A binder for this site on a DUF982 domain-containing protein from an unclassified Mesorhizobium faced a mixed chemical problem. It had to cover aromatic and aliphatic side chains on a largely helical surface while accommodating the charged and polar groups among them.

Target sequence: MSGFHSFSAPVAILWSRGTAHIGDVERALEEMQSWVRDKGLSPAIEAAYPICYGAIADTPSSTVEEARAAFIEAAKEAKVYREG

Starting nanobody: DVQLQASGGGSVQAGGSLRLSCVASQNISDFFILGWYRQVPGSQRERVALIFGDYIEYAGSVEGRFTISRDNAKNSIYLQMNNLKPEDSAVYYCRALGVREYWGQGTQVTVSS

Co-folded model of the target and the binder:
């Protein structure tokens, strides 16, 4: 009974109104799609999507923490990543 | 196992049009990138057009002339190519990217001046 694939720790990213905390793979996928709408598809987002989908698949091909790391790389490329 | 079948290539004169089709063996809503790429001999395969969710992107060299689209009911992806130029001559490949990456077999487009 799992609705979301939670990260061990949330990832802080910049929003227009301050900092958002992204706590699971499903939210990370949604956030990256909004970045693509704003800025276009980028290499780190393209690399992150298979890893994220692999973590939430019925037969996972990646881990939730691998998806978290890939999301962080995409956030850094998008210049929205916040440490802490 | 996913199979992509590309078709619609052929020979046309510059200024002409072609419509490429790519039929997938499974539901294309399972993929987050659907696209068309092209390759001339001796060069790397280059991205022509892609769909990412609701986002569509084109290579600068084809923008305004090519239109990518999808029909989920037919499990198909299309590339409408208008105002074709000799430099558009290539083998065109469709691509579907989900957890795994799949490519069509290619369809030749030849544009003569």
């Amino acid at each position: 009974m799992s609705g979301f694939h939670s990260f061990s720790a949330p990832v802080a990213i910049l929003w227009s109104r301050g900092t958002a905390h992204i706590g699971d793979v499903e939210r990370a996928l949604e956030e990256m799609q909004s970045w693509v709408r704003d800025k276009g598809l980028s290499p780190a987002i393209e690399a992150a999507y298979p890893i994220c989908y692999g973590a939430i698949a019925d037969t996972p091909s990646s881990t939730v923490e691998e998806a978290r790391a890939a999301f962080i790389e995409a956030a850094k490329e998008a210049k929205v990543y916040r440490e802490g | 196992d996913v199979q992509l079948q590309a078709s619609g290539g052929g020979s046309v004169q510059a200024g002409g049009s072609l419509r490429l089709s790519c039929v997938a063996s499974q539901n294309i809503s399972d993929f987050f990138i659907l696209g068309w790429y092209r390759q001339v001999p001796g060069s790397q395969r280059e991205r022509v057009a892609l769909i990412f969710g609701d986002y569509i992107e084109y290579a600068g060299s084809v923008e305004g002339r090519f239109t990518i689209s999808r029909d989920n009911a037919k499990n198909s992806i299309y590339l409408q190519m208008n105002n074709l130029k000799p430099e558009d001559s290539a083998v065109y490949y469709c691509r579907a990217l989900g957890v795994r990456e799949y490519w069509g077999q290619g369809t030749q487009v030849t544009v003569s001046s």

All structures here were computed, and every binding outcome was a prediction drawn from them rather than a measurement. Numbering runs sequentially along each chain, not by an antibody scheme.

In the starting model, the nanobody's CDR1 lay against target Tyr49, Pro50 and Tyr53, its CDR2 covered target Val36 and Leu41, and its CDR3 reached target Gly54. Binder Arg47 and Arg95 formed salt bridges with target Glu46. Each mutant was made from the working design, the best so far, and compared with it.

## Mutant 1: Gly53Tyr

With Gly53Tyr in CDR2, predicted binding was stronger. Glycine had only grazed target Gln33, whereas tyrosine rested against target Gln33 and Tyr49 and hydrogen-bonded to the target's own Tyr53. The ring probably filled unused space, and the swap was kept.

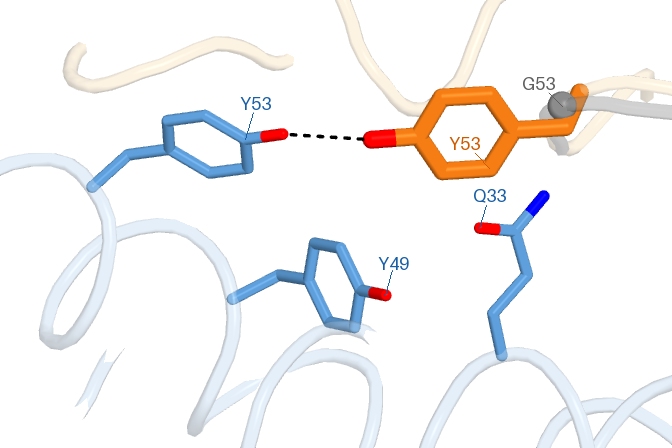
Gly53Tyr, with the old residue in gray, the new one in orange, and target Gln33, Tyr49 and Tyr53 in blue. Throughout, dashed lines are the polar contacts of just the one model drawn; the text goes by what most predictions agree on, which may be fewer bonds.

## Mutant 2: Val99Phe

Val99Phe in CDR3 was predicted to bind more weakly. Phenylalanine retained valine's contacts with target Tyr53 and Gly54 and added Ala57, so lost contact did not explain the result. Valine stayed.

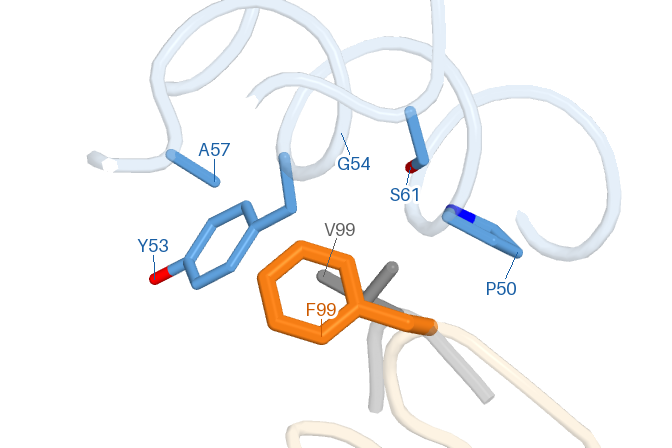
Val99Phe beside target Tyr53, Gly54 and Ala57.

## Mutant 3: Tyr53Ile

Tyr53Ile in CDR2 left predicted binding about the same. Isoleucine gave up the hydrogen bond but still met target Gln33 and Tyr49, suggesting that covering this patch mattered more than the hydroxyl. The working design retained tyrosine.

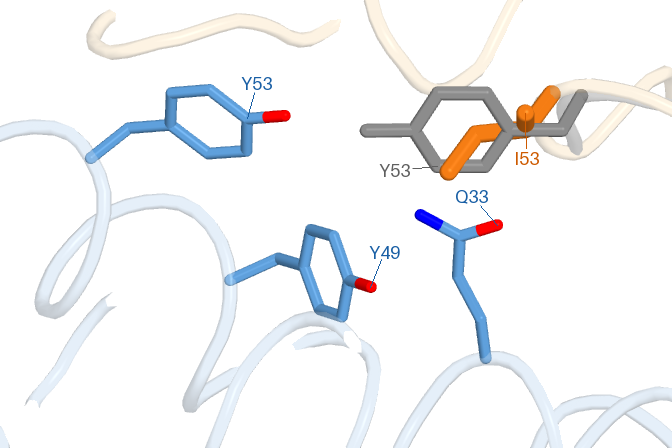
Tyr53Ile with target Gln33, Tyr49 and Tyr53.

## Mutant 4: Phe32Lys

Phe32Lys in CDR1 was strongly disfavored by the calculation and was dropped. Phenylalanine had leaned on target Tyr49 and Tyr53, but the mutant could not be placed reliably. A flexible, charged chain was presumably a poor partner for those rings.

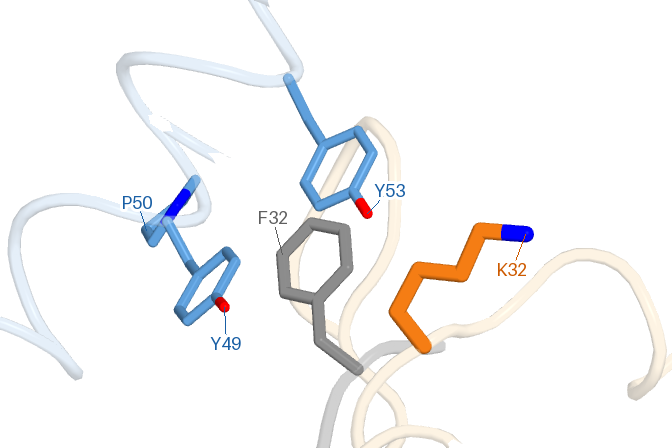
Phe32Lys near target Tyr49, Pro50 and Tyr53.

## Mutant 5: Phe32Trp, Tyr53Glu, Val99Tyr

Combining Phe32Trp, Tyr53Glu and Val99Tyr, one in each CDR, made predicted binding far weaker. Tryptophan added a hydrogen bond to target Tyr53, and the new tyrosine reached target Ala57. Glutamate hydrogen-bonded to target Gln33 but let go of target Tyr49 and Tyr53, while binder Ile33 lost target Glu46. No single swap could be blamed, and none was kept.

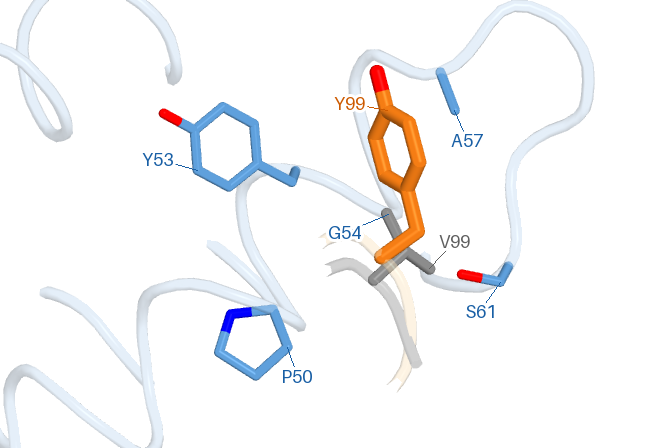
Val99Tyr beside target Tyr53, Gly54 and Ala57.

## Mutant 6: Phe32Asn, Leu50Ile, Arg95Leu

The mutant carrying Phe32Asn, Leu50Ile and Arg95Leu was expected to be a much weaker binder and was discarded. The original residues had engaged the target's tyrosine pair, Leu41 and Glu46, respectively, and no dependable complex emerged without them. Losing both an aromatic contact and a salt bridge was a plausible cause.

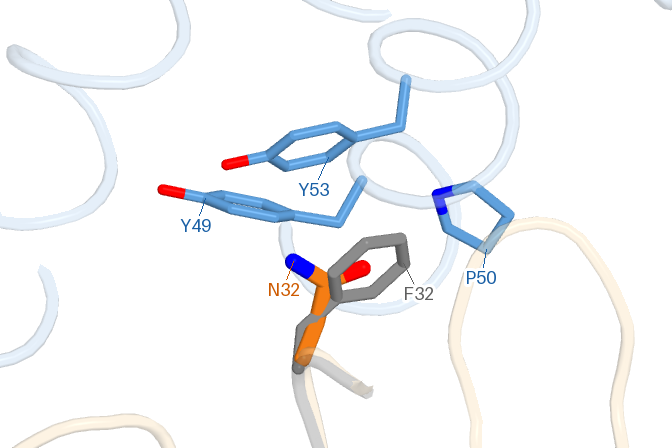
Phe32Asn, overlaid on the earlier design's pose, with target Tyr49, Pro50 and Tyr53.

## Mutant 7: Leu97Gln

Leu97Gln in CDR3 was predicted to bind more tightly and joined the working design. Leucine had touched target Glu46 and Pro50, while glutamine kept only Pro50. Binder Tyr53 gained a hydrogen bond to target Tyr49, but binder Ile33 and Phe52 drew away from target Leu41, and Ile33 from Glu46 too. An amide may have suited the nearby acid better, though the contacts gave no clear explanation.

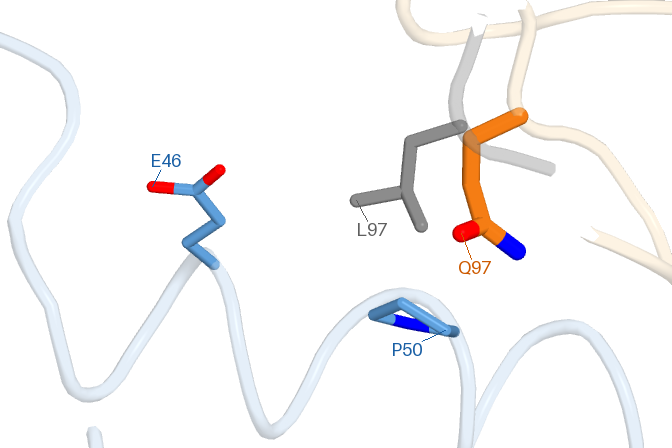
Leu97Gln next to target Glu46 and Pro50.

## Mutant 8: Phe52Trp

After Phe52Trp in CDR2, predicted binding was much weaker. Phenylalanine had nestled among target Gln33, Val36 and Tyr49, and tryptophan traded Gln33 for Leu41. The larger ring probably fitted this space poorly, and it was not adopted.

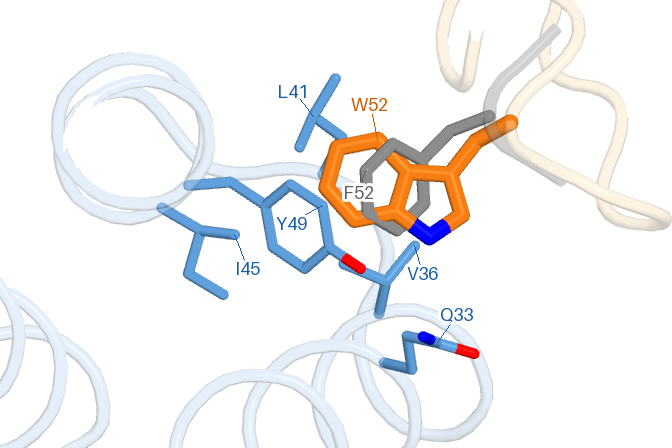
Phe52Trp among target Gln33, Val36, Leu41, Ile45 and Tyr49.

## Mutant 9: Phe52Leu

Phe52Leu was predicted to bind far worse. Leucine touched target Leu41 and Tyr49 but lost Gln33 and Val36. Binder Tyr53 also lost its hydrogen bond, and binder Gln97 left target Pro50. With larger and smaller replacements both disfavored, phenylalanine's shape appeared to matter, and it stayed.

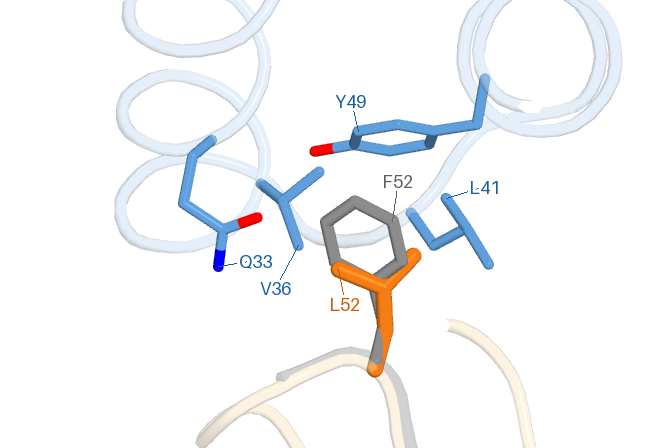
Phe52Leu among target Gln33, Val36, Leu41 and Tyr49.

## Mutant 10: Tyr53Gly

Tyr53Gly, a return to the starting residue, was heavily disfavored by the calculation. Glycine merely brushed target Gln33 and offered target Tyr49 neither a surface nor a hydrogen bond. This supported the inference that the space needed filling, and tyrosine remained.

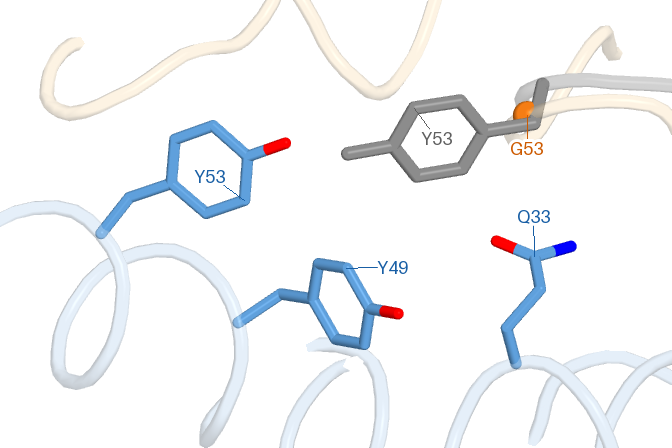
Tyr53Gly facing target Gln33, Tyr49 and Tyr53.

## Mutant 11: Asp30Ser, Tyr53Thr, Asp54His

Asp30Ser in CDR1, with Tyr53Thr and Asp54His in CDR2, gave far weaker predicted binding and no trustworthy placement. The aspartates had only skimmed target Tyr53 and Arg37, respectively. That made the loss of the binder's tyrosine a likely but unproven cause. All three swaps were set aside.

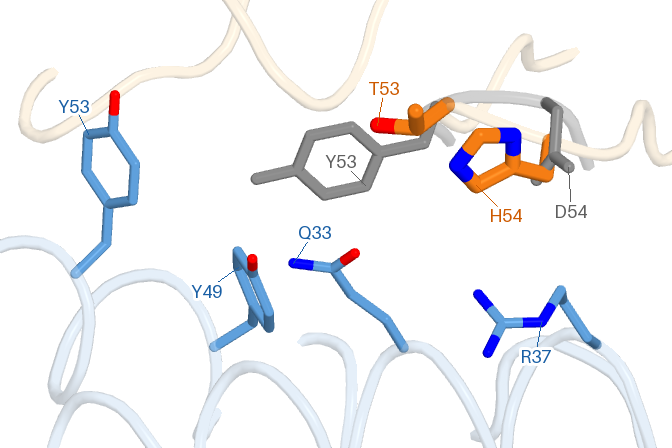
Tyr53Thr and Asp54His, superposed on the earlier design's pose, with target Gln33, Arg37, Tyr49 and Tyr53.

## Mutant 12: Asp30Phe, Phe52Met, Tyr55Thr

With Asp30Phe, Phe52Met and Tyr55Thr, the nanobody was expected to be a far weaker binder, and its position became uncertain. CDR2 lost two rings, one against target Gln33, Val36 and Tyr49, the other over target Val36 and Gly40. A new ring at the interface's edge apparently could not compensate, and the working design stood.

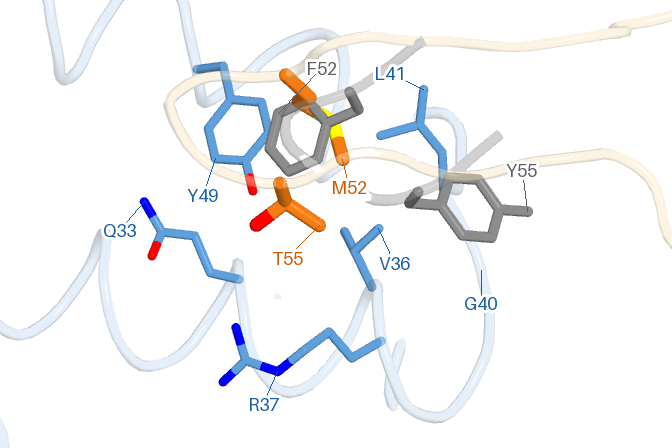
Phe52Met and Tyr55Thr near target Gln33, Val36, Gly40, Leu41 and Tyr49.

## Mutant 13: Tyr53Leu

Tyr53Leu was predicted to bind worse and was passed over. Leucine held on to target Gln33 but lost both the packing and the hydrogen bond with target Tyr49. Isoleucine had reached that ring in an earlier background at no evident cost, so shape seemed to count beyond hydrophobicity alone.

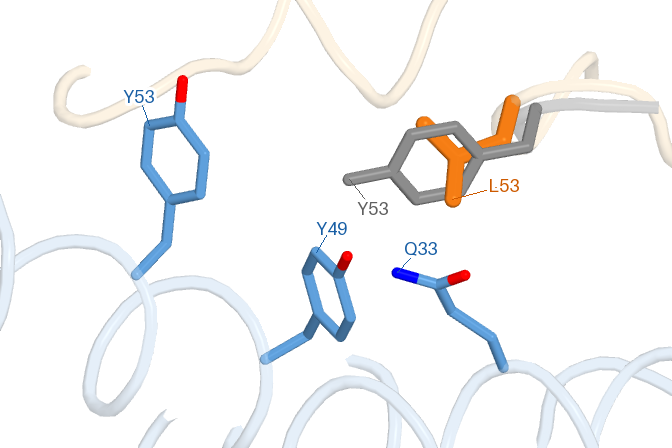
Tyr53Leu with target Gln33, Tyr49 and Tyr53.

## Mutant 14: Leu50Ile

Leu50Ile in CDR2 made no appreciable difference to predicted binding. Either isomer sat against target Leu41, which binder Ile33 now also touched. This nonpolar contact seemed tolerant of a change in branching, and leucine was retained.

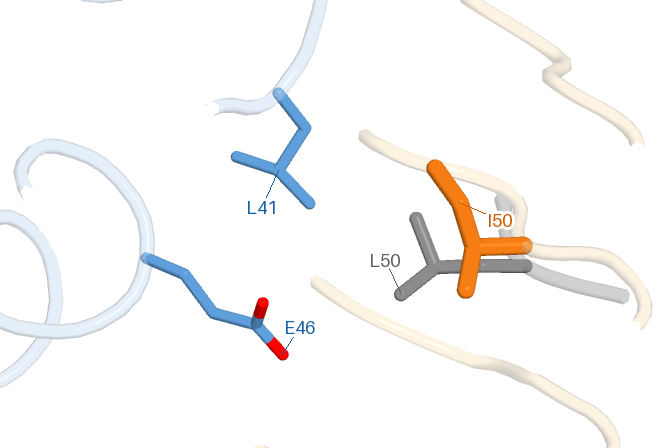
Leu50Ile beside target Leu41 and Glu46.

## Mutant 15: Phe32Trp

Phe32Trp alone was predicted to bind more weakly. Both rings covered target Tyr49, Pro50 and Tyr53, but the neighbors changed. Binder Ile33 and Phe52 gained contacts, while binder Tyr53 lost its hydrogen bond, Gln97 left target Pro50 and Val99 left target Tyr53. The extra bulk may have shifted the loops, and the swap was dropped.

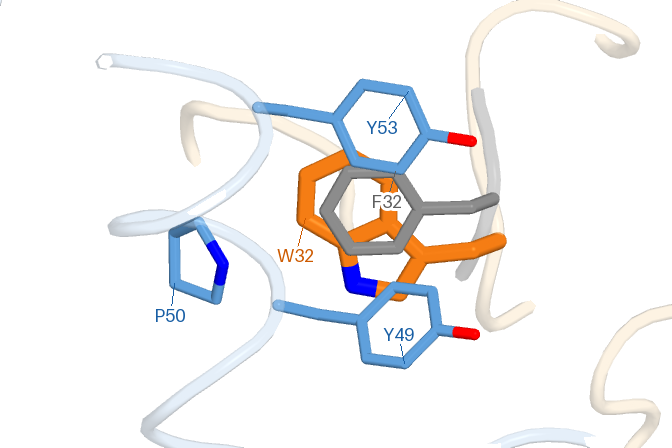
Phe32Trp against target Tyr49, Pro50 and Tyr53.

## Mutant 16: Gly98Ile

Gly98Ile in CDR3 made predicted binding much weaker, so glycine stayed. Isoleucine pressed against target Tyr53, which glycine had scarcely reached, but binder Val99 lost that same ring and binder Gln97 lost target Pro50. A side chain branching so near the backbone may have distorted the loop.

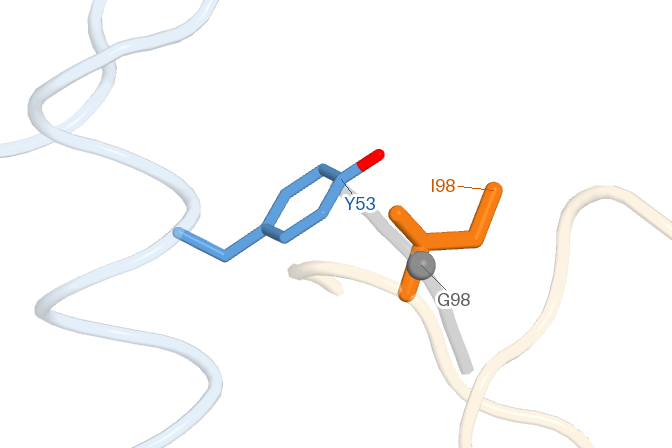
Gly98Ile next to target Tyr53.

## Mutant 17: Leu50Tyr, Glu57Phe, Val99Trp

Leu50Tyr and Glu57Phe in CDR2, plus Val99Trp in CDR3, were strongly disfavored by the calculation. Tyrosine added a hydrogen bond to the backbone of target Leu41. Phenylalanine met target Val36 and Gly40, where glutamate had hardly engaged, and tryptophan added target Gly54. Binder Tyr55 moved from target Gly40 to Arg37. Crowding was possible, but the contacts did not settle the cause. None was carried forward.

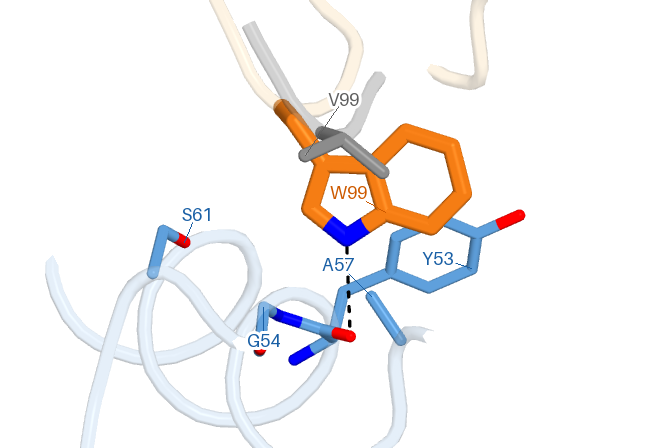
Val99Trp beside target Tyr53, Gly54, Ala57 and Ser61.

## Mutant 18: Ile33Arg, Leu50Tyr, Tyr55Arg

Ile33Arg in CDR1, joined by Leu50Tyr and Tyr55Arg, was predicted to bind far worse, with no convincing bound arrangement. Isoleucine had sat just within reach of target Glu46, while the other two had covered target Leu41, Val36 and Gly40. Added bulk and charge may have disrupted that nonpolar patch. The working design was unchanged.

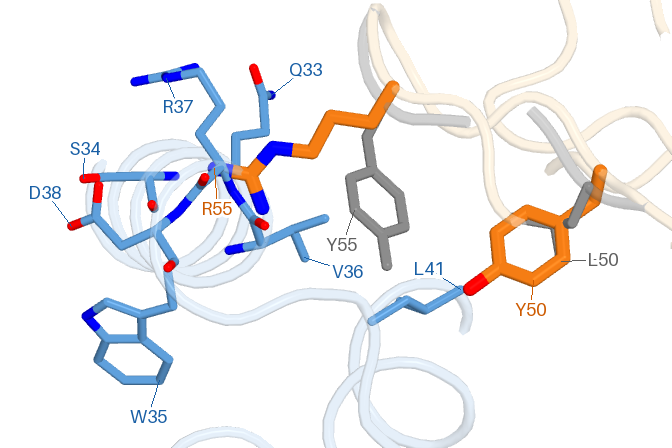
Tyr55Arg and Leu50Tyr, placed on the earlier design's pose, near target Val36, Arg37 and Leu41.

## Mutant 19: Phe32Tyr, Ile33Gln, Gly98Tyr

Together, Phe32Tyr, Ile33Gln and Gly98Tyr gave stronger predicted binding and were kept. Binder Tyr32 stayed on target Tyr49 and Tyr53 but left Pro50. Two faint contacts became firmer, as binder Gln33 hydrogen-bonded to target Glu46 and binder Tyr98 settled against target Tyr53.

Elsewhere, binder Arg95 lost its salt bridge, Phe52 traded target Gln33 for Leu41, and Val99 gained target Gly54. The hydrogen bond from binder Tyr53 moved from target Tyr49 to target Tyr53. Any of the three swaps could have contributed to the gain.

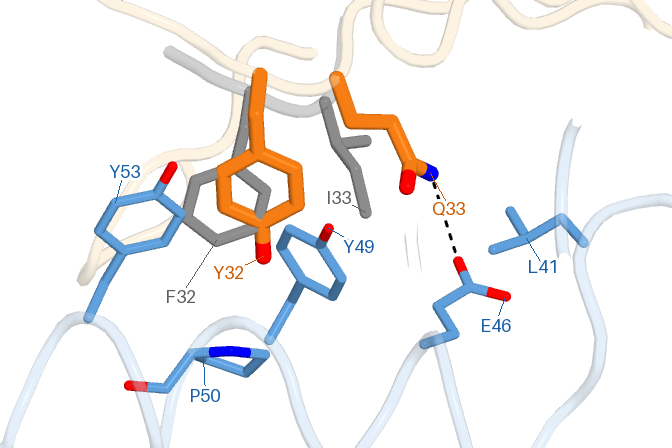
Phe32Tyr and Ile33Gln with target Leu41, Glu46, Tyr49, Pro50 and Tyr53.

## The final design

Mutant 19 was the best overall and was predicted to bind far more tightly than the start. It carried Phe32Tyr, Ile33Gln, Gly53Tyr, Leu97Gln and Gly98Tyr.

Final sequence: DVQLQASGGGSVQAGGSLRLSCVASQNISDFYQLGWYRQVPGSQRERVALIFYDYIEYAGSVEGRFTISRDNAKNSIYLQMNNLKPEDSAVYYCRAQYVREYWGQGTQVTVSS

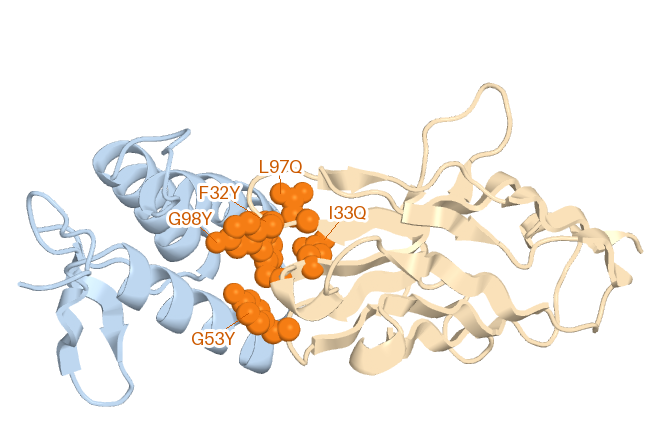
The whole final complex, with the target pale blue, the binder pale orange and the changed side chains as orange spheres.

## What this target wants

The predictions favored surrounding target Tyr49 and Tyr53 with moderately sized rings: phenylalanine or tyrosine at binder position 32, phenylalanine at 52 and tyrosine at 53, where isoleucine also served. They supported leucine or isoleucine at 50, with binder Tyr55, over the target's Val36 and Leu41 patch. Near target Glu46, the preferred design offered polar partners in binder Arg47 and Gln33, and glutamine was favored over leucine at 97. Binder Tyr32, Gln33 and Tyr98 were supported only as a set.

The calculation disfavored lysine at binder position 32, tryptophan at 32 or 52, leucine at 52 or 53, glycine at 53 and isoleucine at 98. Every mutant that replaced binder Val99 with an aromatic residue was also predicted to bind worse. Overall, the predictions favored side chains that fitted alongside their neighbors over those that simply touched more of the target.